Researcher: The target is an Fe2OG dioxygenase domain-containing protein from Solanoideae, possibly just one domain of it: MCSLKIYEKLQFWPQNPECFREVFEECINNLNLLSVSLLKAMATSLNVDENCFLDQCGERRTMVARFNFYPLCPRPDVVLGVKPHADGSAITILLQDKEVEGFQVLKDDQWFRVPAVPYGFLVIVGDQVEIMSNGIFKSPVHRVVMNAERERNTLAAFISPDTDVGIGPVEKLINEERPRVYKDVKNYVEHFFQYYQQGRRPIEAAMI

The starting design is a 72-residue minibinder: MNRYYLADLIKGRSVSIDIYIFKDKDGNEVLLAQIFYDDDDDDEPDPRWFKIEEDENGRLVFTEIDEDEVPL

Structure prediction before any mutation:
């Protein structure tokens, strides 16, 4: 229930700055607890130890909170809010705008809109969980479109492994039916960012 | 040192703001913002760094800092 109040306050942040630090810190604490639960559930769903992904993230795993402010756009047909990409995180938790959609996922060369669900979280698999799961979980390419009549505001939490530790496919997820598909990598986002510039997915540089 | 309120920073463009929490040498939590602006012709926005504080009315004030001043 605290998360619903926090969501409402953060949704109107430029217009309602009251107690921002307290509200923001409570939000981050709740998102951190959720991220731990999600990573454990994802590992358990693959019949591996629940801490497999968390242990690879390390004690100093990070959470970056990103507020996105998208103004109304007269030309949503030619201007994107964010160009197509996959996330370099382990997972991303997105608090969408309550009313205005804009997040779209690429699947089979088609873009699918993801409707705004009031007070819902959108959980996105990042490249580093794709690597740790040996490709069982897929990090989707997604984009953000603009809206001609309404602004859209979101909050994303990016959860990433400690840059000083390496991550790689969990050994129990490698077998004859699913041979190893990814290298071990360290400081994934910084080392692979330049492939994004070339129109390639950074995760391609981590493939064997 | 340039100081701004949030509304001054988000006017007229798509803006992304990354918020970081760290502890200074005295153990106090300090908020930092990294602000990215979209450019229609540039896919790599130039980020700007700010320290976030509250003024006497509880409003957030963004004080721009150099990248060299960003704690690690």
């Amino acid at each position: 229930m605290c998360s619903l109040k926090i969501y409402e306050k953060l949704q109107f942040w430029p217009q309602n700055p009251e107690c921002f630090r307290e509200v923001f810190e409570e939000c981050i604490n709740n998102l951190n607890l959720l991220s731990v639960s999600l990573l454990k559930a994802m590992a358990t769903s693959l019949n591996v130890d629940e801490n497999c992904f968390l242990d690879q993230c390390g004690e100093r795993r990070t959470m970056v909170a990103r507020f996105n402010f998208y103004p109304l756009c007269p030309r949503p047909d030619v201007v994107l809010g964010v160009k197509p990409h996959a996330d370099g995180s382990a997972i991303t938790i997105l608090l969408q705008d309550k009313e205005v959609e804009g997040f779209q996922v690429l699947k089979d060369d088609q873009w699918f809109r993801v409707p705004a669900v009031p007070y819902g979280f959108l959980v996105i698999v990042g490249d580093q969980v794709e690597i740790m799961s040996n490709g069982i979980f897929k990090s989707p390419v997604h984009r953000v479109v603009m809206n001609a009549e309404r602004e859209r505001n979101t909050l994303a939490a990016f959860i990433s492994p400690d840059t000083d530790v390496g991550i790689g496919p969990v050994e129990k997820l490698i077998n004859e039916e699913r041979p190893r598909v990814y290298k071990d990598v360290k400081n994934y986002v910084e080392h692979f960012f330049q492939y994004y510039q070339q129109g390639r997915r950074p995760i391609e540089a981590a493939m064997i | 040192m340039n100081r701004y309120y949030l509304a001054d920073l988000i006017k007229g463009r798509s803006v992304s703001i990354d918020i970081y929490i760290f502890k200074d040498k005295d153990g106090n939590e300090v908020l930092l913002a990294q602000i990215f602006y979209d450019d229609d012709d540039d896919d790599e926005p130039d980020p700007r760094w700010f320290k976030i504080e509250e003024d006497e009315n509880g409003r957030l004030v963004f004080t721009e800092i150099d990248e060299d001043e960003v704690p690690l």

Where do they meet?

Modeller: The binder's first strand pairs with a target strand through backbone hydrogen bonds to Ala65, Phe67 and Phe69. Hydrophobic binder side chains cover the target's Trp13, Phe20, Phe24, Phe67 and Phe69, while binder Asp18 and Asp43 form salt bridges with target Arg66 and Lys83. All structures and binding changes here come from a prediction model, not from measurement.

Researcher: Does the binder with leucine in place of Ile21 and glutamate in place of Asp46 outperform the starting design?

Modeller: No, predicted performance is on par, so neither mutation is kept. Ile21 rests against target Phe24, whereas leucine leans toward target Glu25, perhaps an even trade. Binder loop position 46 makes no lasting contact with either side chain.

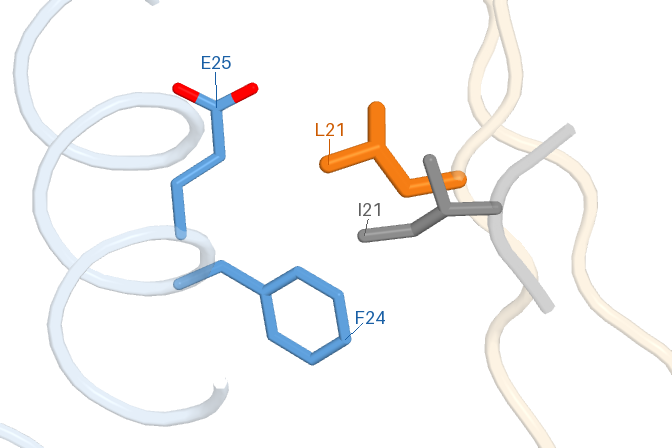
Leucine in place of Ile21 near target Phe24 and Glu25, with the old side chain gray, the new one orange and target residues blue. Here and below, any dashes link polar atoms that lie close in one sampled model; a bond that most other predictions lack is treated as absent in the text.

Researcher: Do asparagine in place of Ser14 and serine in place of Glu29 improve binding?

Modeller: Yes, predicted binding goes up, making this the running best. Ser14 only grazes the target, but asparagine reaches target Tyr70 and hydrogen-bonds to the backbone of target Gly81. Glu29 sits near a like charge, target Glu25. Serine replaces that likely repulsion with a hydrogen bond and keeps the backbone bond to target Arg21. Either mutation could contribute.

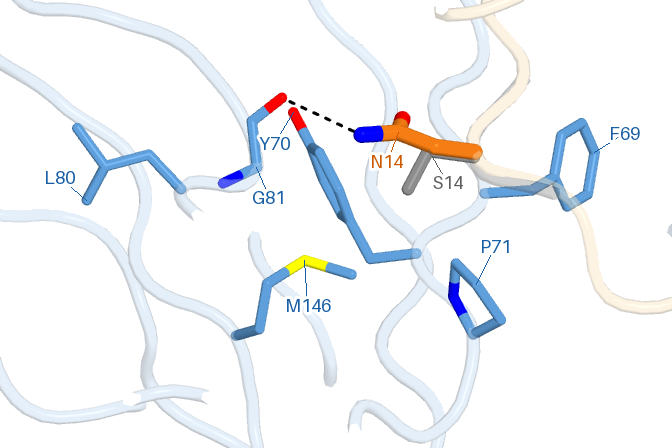
Asparagine in place of Ser14, with target residues including Tyr70 and Gly81.

Researcher: With glutamine in place of Ile17 and histidine in place of Ser29, is affinity gained or lost?

Modeller: The variant loses a great deal of predicted affinity. Gln17 keeps the backbone bond to target Phe67 but trades contact with target Phe69 for Trp13, putting a polar amide among aromatic rings, which is probably costly. His29 still bonds to target Glu25 but loses the backbone bond to target Arg21.

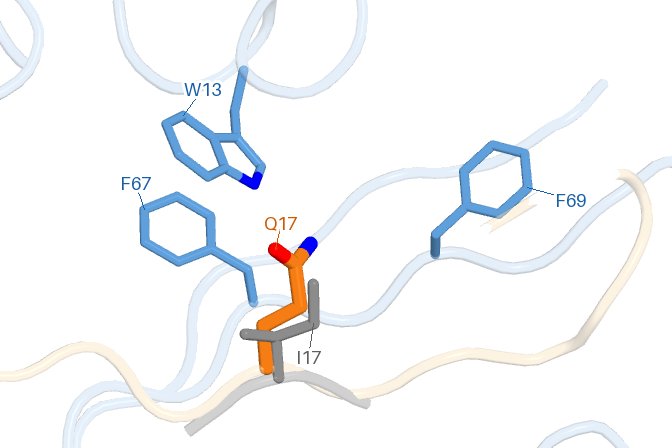
Glutamine in place of Ile17, with target Trp13, Phe67 and Phe69.

Researcher: Is the version with aspartate in place of Glu54 and proline in place of Leu60 a better binder than the running best?

Modeller: No, they are predicted to be level, and the running best stays. Asp54 turns a glancing contact with target Arg21 into a salt bridge. Pro60 keeps target Phe20 but gives up Trp13 and Pro17 for Asn16. Binder Ile52 and Gly58 gain backbone bonds, and binder Leu6 meets target Phe69, so gains and losses may cancel.

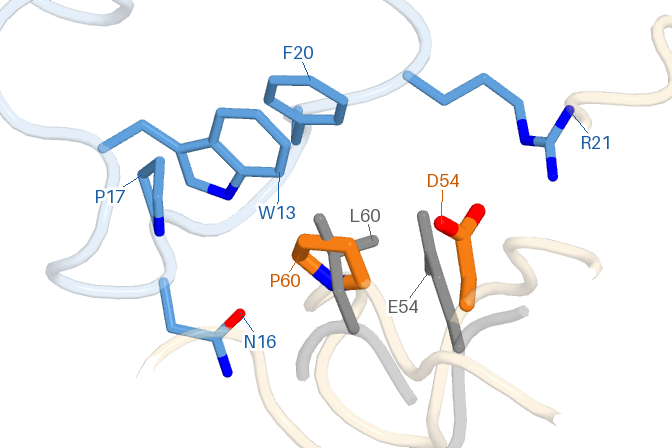
Proline in place of Leu60 and aspartate in place of Glu54, with target Trp13, Asn16, Pro17, Phe20 and Arg21.

Researcher: Do phenylalanine in place of Ile19 and arginine in place of Glu54 outperform the running best?

Modeller: No, the variant is predicted to underperform badly. Phe19 adds target Trp13 and Phe20 to isoleucine's contacts, and Arg54 bonds to target Glu22 and the Glu18 backbone. However, binder Asn14 loses target Tyr70, Ser29 loses target Glu25, and Leu31 loses target Arg21. The larger side chains may push the binder out of position.

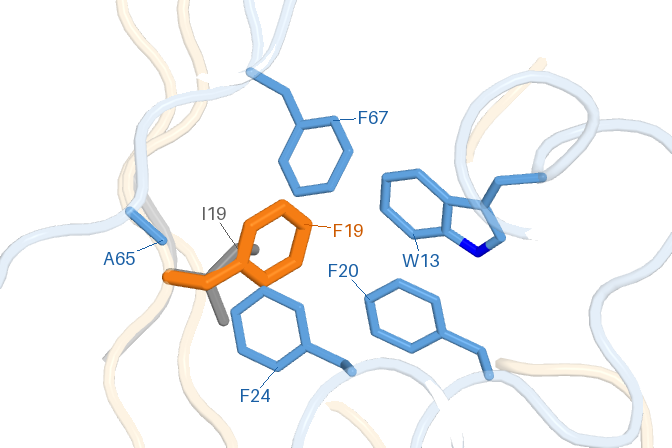
Phenylalanine in place of Ile19, with target Trp13, Phe20, Phe24 and Phe67.

Researcher: Does binding improve with serine in place of Asn2 and serine in place of Asn14?

Modeller: No, it is predicted to bind worse. Binder position 2 has no stable contact either way, while returning to Ser14 gives up the hold on target Tyr70 and Gly81. That suggests asparagine's reach matters in this loop, though the mutations are not separated.

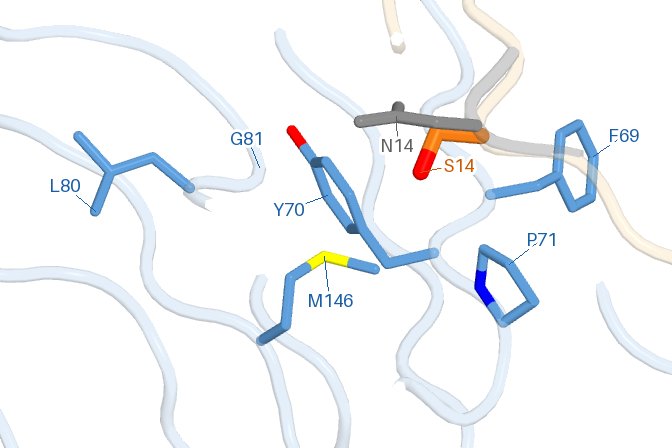
Serine in place of Asn14, with target residues including Tyr70 and Gly81.

Researcher: Do glutamate in place of Ser16 and arginine in place of Ile17 raise or lower affinity?

Modeller: Predicted affinity falls sharply. Ser16 lies against target Arg66 and hydrogen-bonds to target Asn68, while Ile17 covers target Phe69. The variant cannot be placed reliably, so its contacts are unknown. Like glutamine earlier, arginine may be too polar for the aromatic surroundings of position 17.

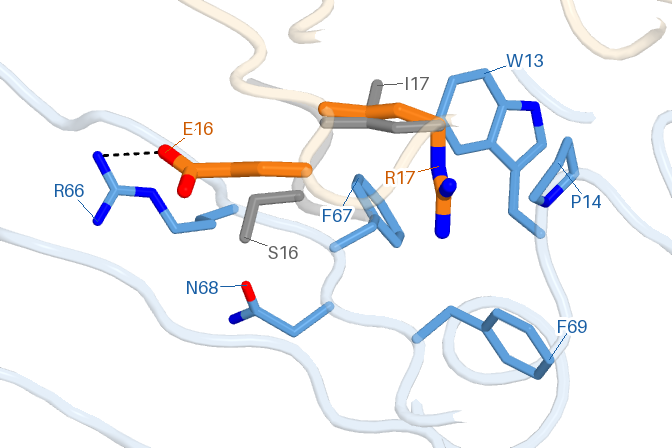
Arginine in place of Ile17 and glutamate in place of Ser16, with target Trp13, Arg66, Asn68 and Phe69.

Researcher: Is the variant with isoleucine in place of Val15 and asparagine in place of Ser29 the better binder?

Modeller: No, it is the poorer one in the prediction. Ile15 keeps valine's backbone bond and packing with target Phe69, Asn29 keeps the bonds to target Arg21 and Glu25, and binder Ile17 even gains target Trp13. These contacts do not explain the decline.

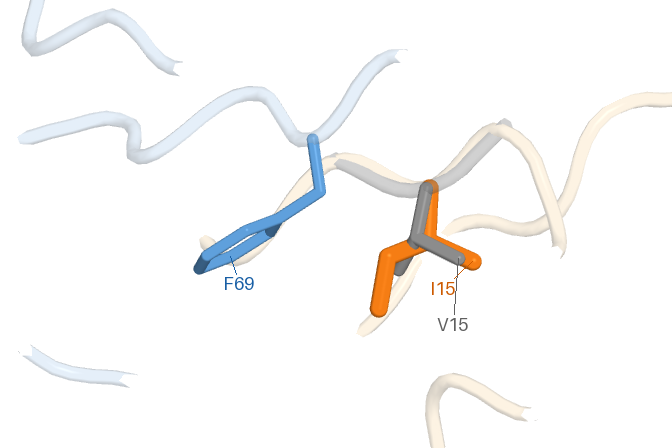
Isoleucine in place of Val15, beside target Phe69.

Researcher: Do methionine in place of Asp18 and tyrosine in place of Leu60 beat the running best?

Modeller: No, the variant is predicted to fall far behind, with no trustworthy binding arrangement. Methionine cannot form Asp18's salt bridge with target Arg66. Tyrosine may be too large where Leu60 nestles against target Trp13, Pro17 and Phe20, given that the variant with the smaller proline holds level. Either could be responsible.

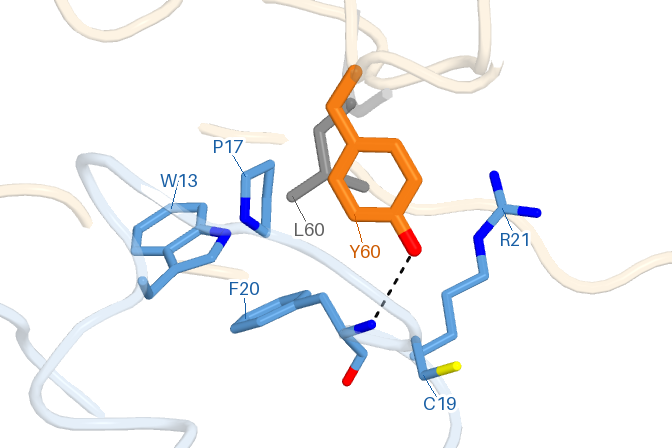
Tyrosine in place of Leu60, with target residues including Trp13, Pro17 and Phe20.

Researcher: Do glutamate in place of Ala7 and tyrosine in place of Leu32 strengthen binding?

Modeller: Yes, predicted binding rises, and both join the running best. Position 7 is in the binder's first helix and position 32 in its second strand. Neither consistently touches the target before or after, so the contacts offer no explanation. An effect on the binder's own fold is possible.

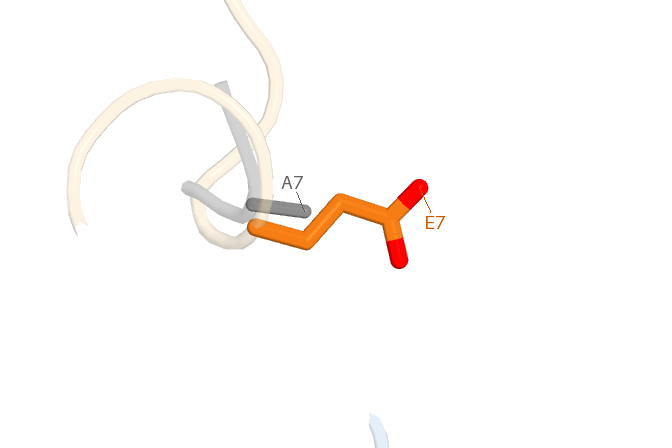
Glutamate in place of Ala7, with no target residue close enough to draw.

Researcher: Is affinity gained or lost with phenylalanine in place of Arg13 and glutamine in place of Ser29?

Modeller: It is predicted to be lost. Binder position 13 merely brushes target Phe69 and Pro71 with either side chain. Gln29 keeps the backbone bond to target Arg21 but no longer rests against it, and touches target Glu25 without serine's hydrogen bond. A short side chain may fit best here.

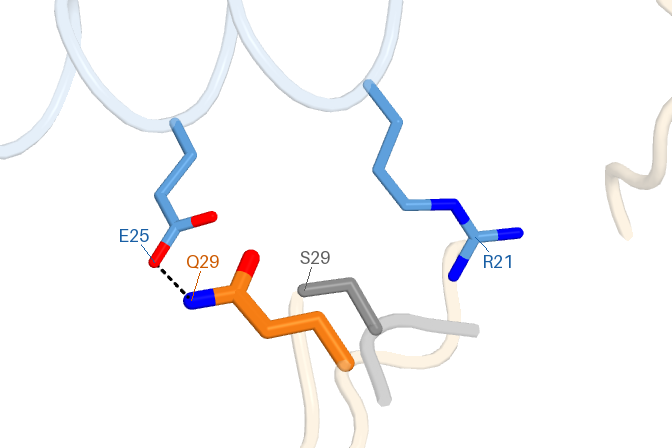
Glutamine in place of Ser29, with target Arg21 and Glu25.

Researcher: Do phenylalanine in place of Lys23 and phenylalanine in place of Leu31 make a better binder?

Modeller: No, a much poorer one is predicted. Leu31 contacts target Phe20, while Phe31 also spreads onto target Arg21, Phe24 and Glu25, and binder Ser29 gains a hydrogen bond to that arginine. The extra contact may amount to crowding against the target's helix. Phe23 also removes a positive charge that lightly touches target Glu25.

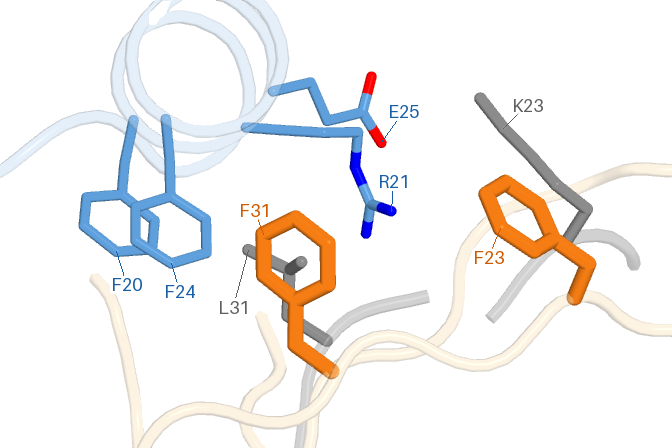
Phenylalanine in place of both Leu31 and Lys23, with target Phe20, Arg21, Phe24 and Glu25.

Researcher: Does the variant with valine in place of Ile19 and phenylalanine in place of Asp38 outperform the running best?

Modeller: Yes, it is predicted to, and it becomes the running best. Valine retains isoleucine's contacts with target Phe24 and Phe67 and the backbone bond to target Ala65. Binder loop position 38 stays clear of the target, but binder Asp43 regains its salt bridge with target Lys83. The smaller valine may seat more easily, though the credit cannot be assigned.

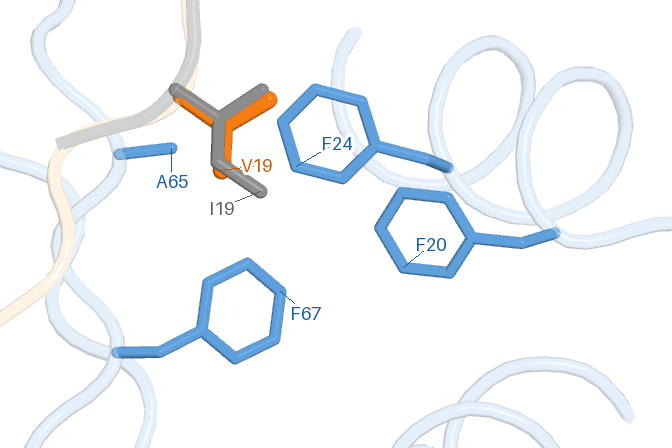
Valine in place of Ile19, with target Phe20, Phe24, Ala65 and Phe67.

Researcher: Do threonine in place of Ser16 and aspartate in place of Glu54 improve binding?

Modeller: No, predicted binding weakens. Thr16 keeps serine's contacts with target Arg66 and Asn68, and binder Val15 gains packing against target Phe69. Asp54, like glutamate, only skims target Arg21, forming no salt bridge this time. The contacts leave the loss unexplained.

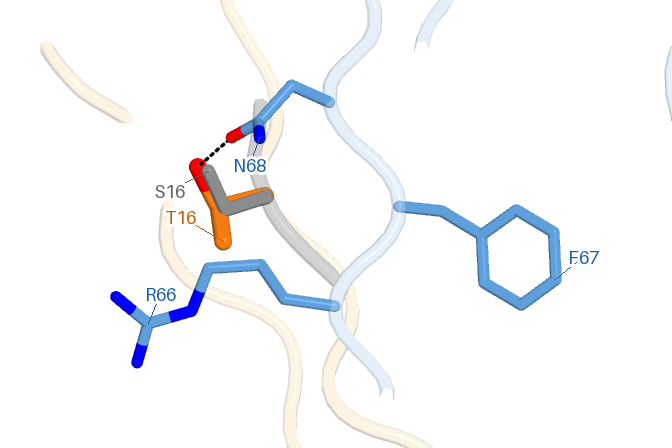
Threonine in place of Ser16, with target Arg66, Phe67 and Asn68.

Researcher: Do lysine in place of Arg13 and threonine in place of Val19 gain or lose affinity?

Modeller: They lose predicted affinity. Lys13 is as peripheral as the arginine. Thr19 keeps target Phe24 and the Ala65 backbone bond but loses target Phe67. Threonine is about valine's size, so its hydroxyl may be the problem among these rings.

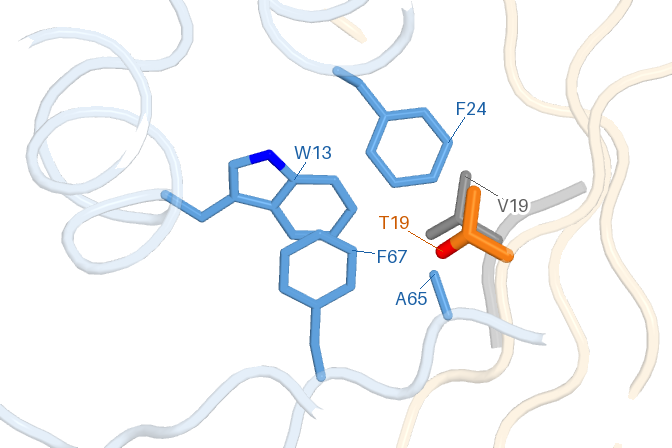
Threonine in place of Val19, with target Trp13, Phe24, Ala65 and Phe67.

Researcher: Which design is best overall?

Modeller: The one carrying Glu7, Asn14, Val19, Ser29, Tyr32 and Phe38. It has a confidently modelled interface and far better predicted binding than the start.

Its sequence is: MNRYYLEDLIKGRNVSIDVYIFKDKDGNSVLYAQIFYFDDDDDEPDPRWFKIEEDENGRLVFTEIDEDEVPL

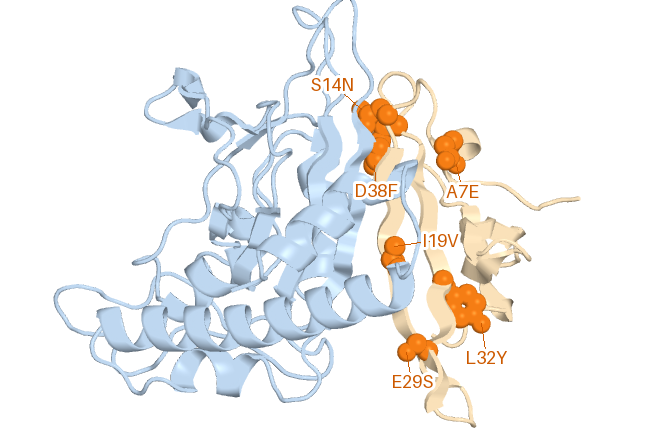
The final complex, with the target pale blue, the binder pale orange and side chains that differ from the start as orange spheres.

Researcher: What does this target want from a binder?

Modeller: The predictions favor a strand whose positions 15, 17 and 19 pair with the backbone of target Phe69, Phe67 and Ala65 and carry compact hydrophobic side chains: valine, isoleucine and valine. Binder Leu6, Ile10, Ile21, Leu31, Leu60 and Phe62 cover the rest of the aromatic patch.

At the edges, they favor binder Asn14 reaching target Tyr70 and Gly81, Ser16 bonding to target Asn68, and Ser29 beside target Arg21 and Glu25. Binder Asp18, Lys23 and Asp43 complement the charges of target Arg66, Glu25 and Lys83.

Since the mutations come in pairs, individual preferences are inferences. The predictions argue against polar side chains at binder positions 17 and 19, aromatic rings at 19, 31 and 60, and anything larger than serine at 16 and 29, even when the extra bulk touches more of the target.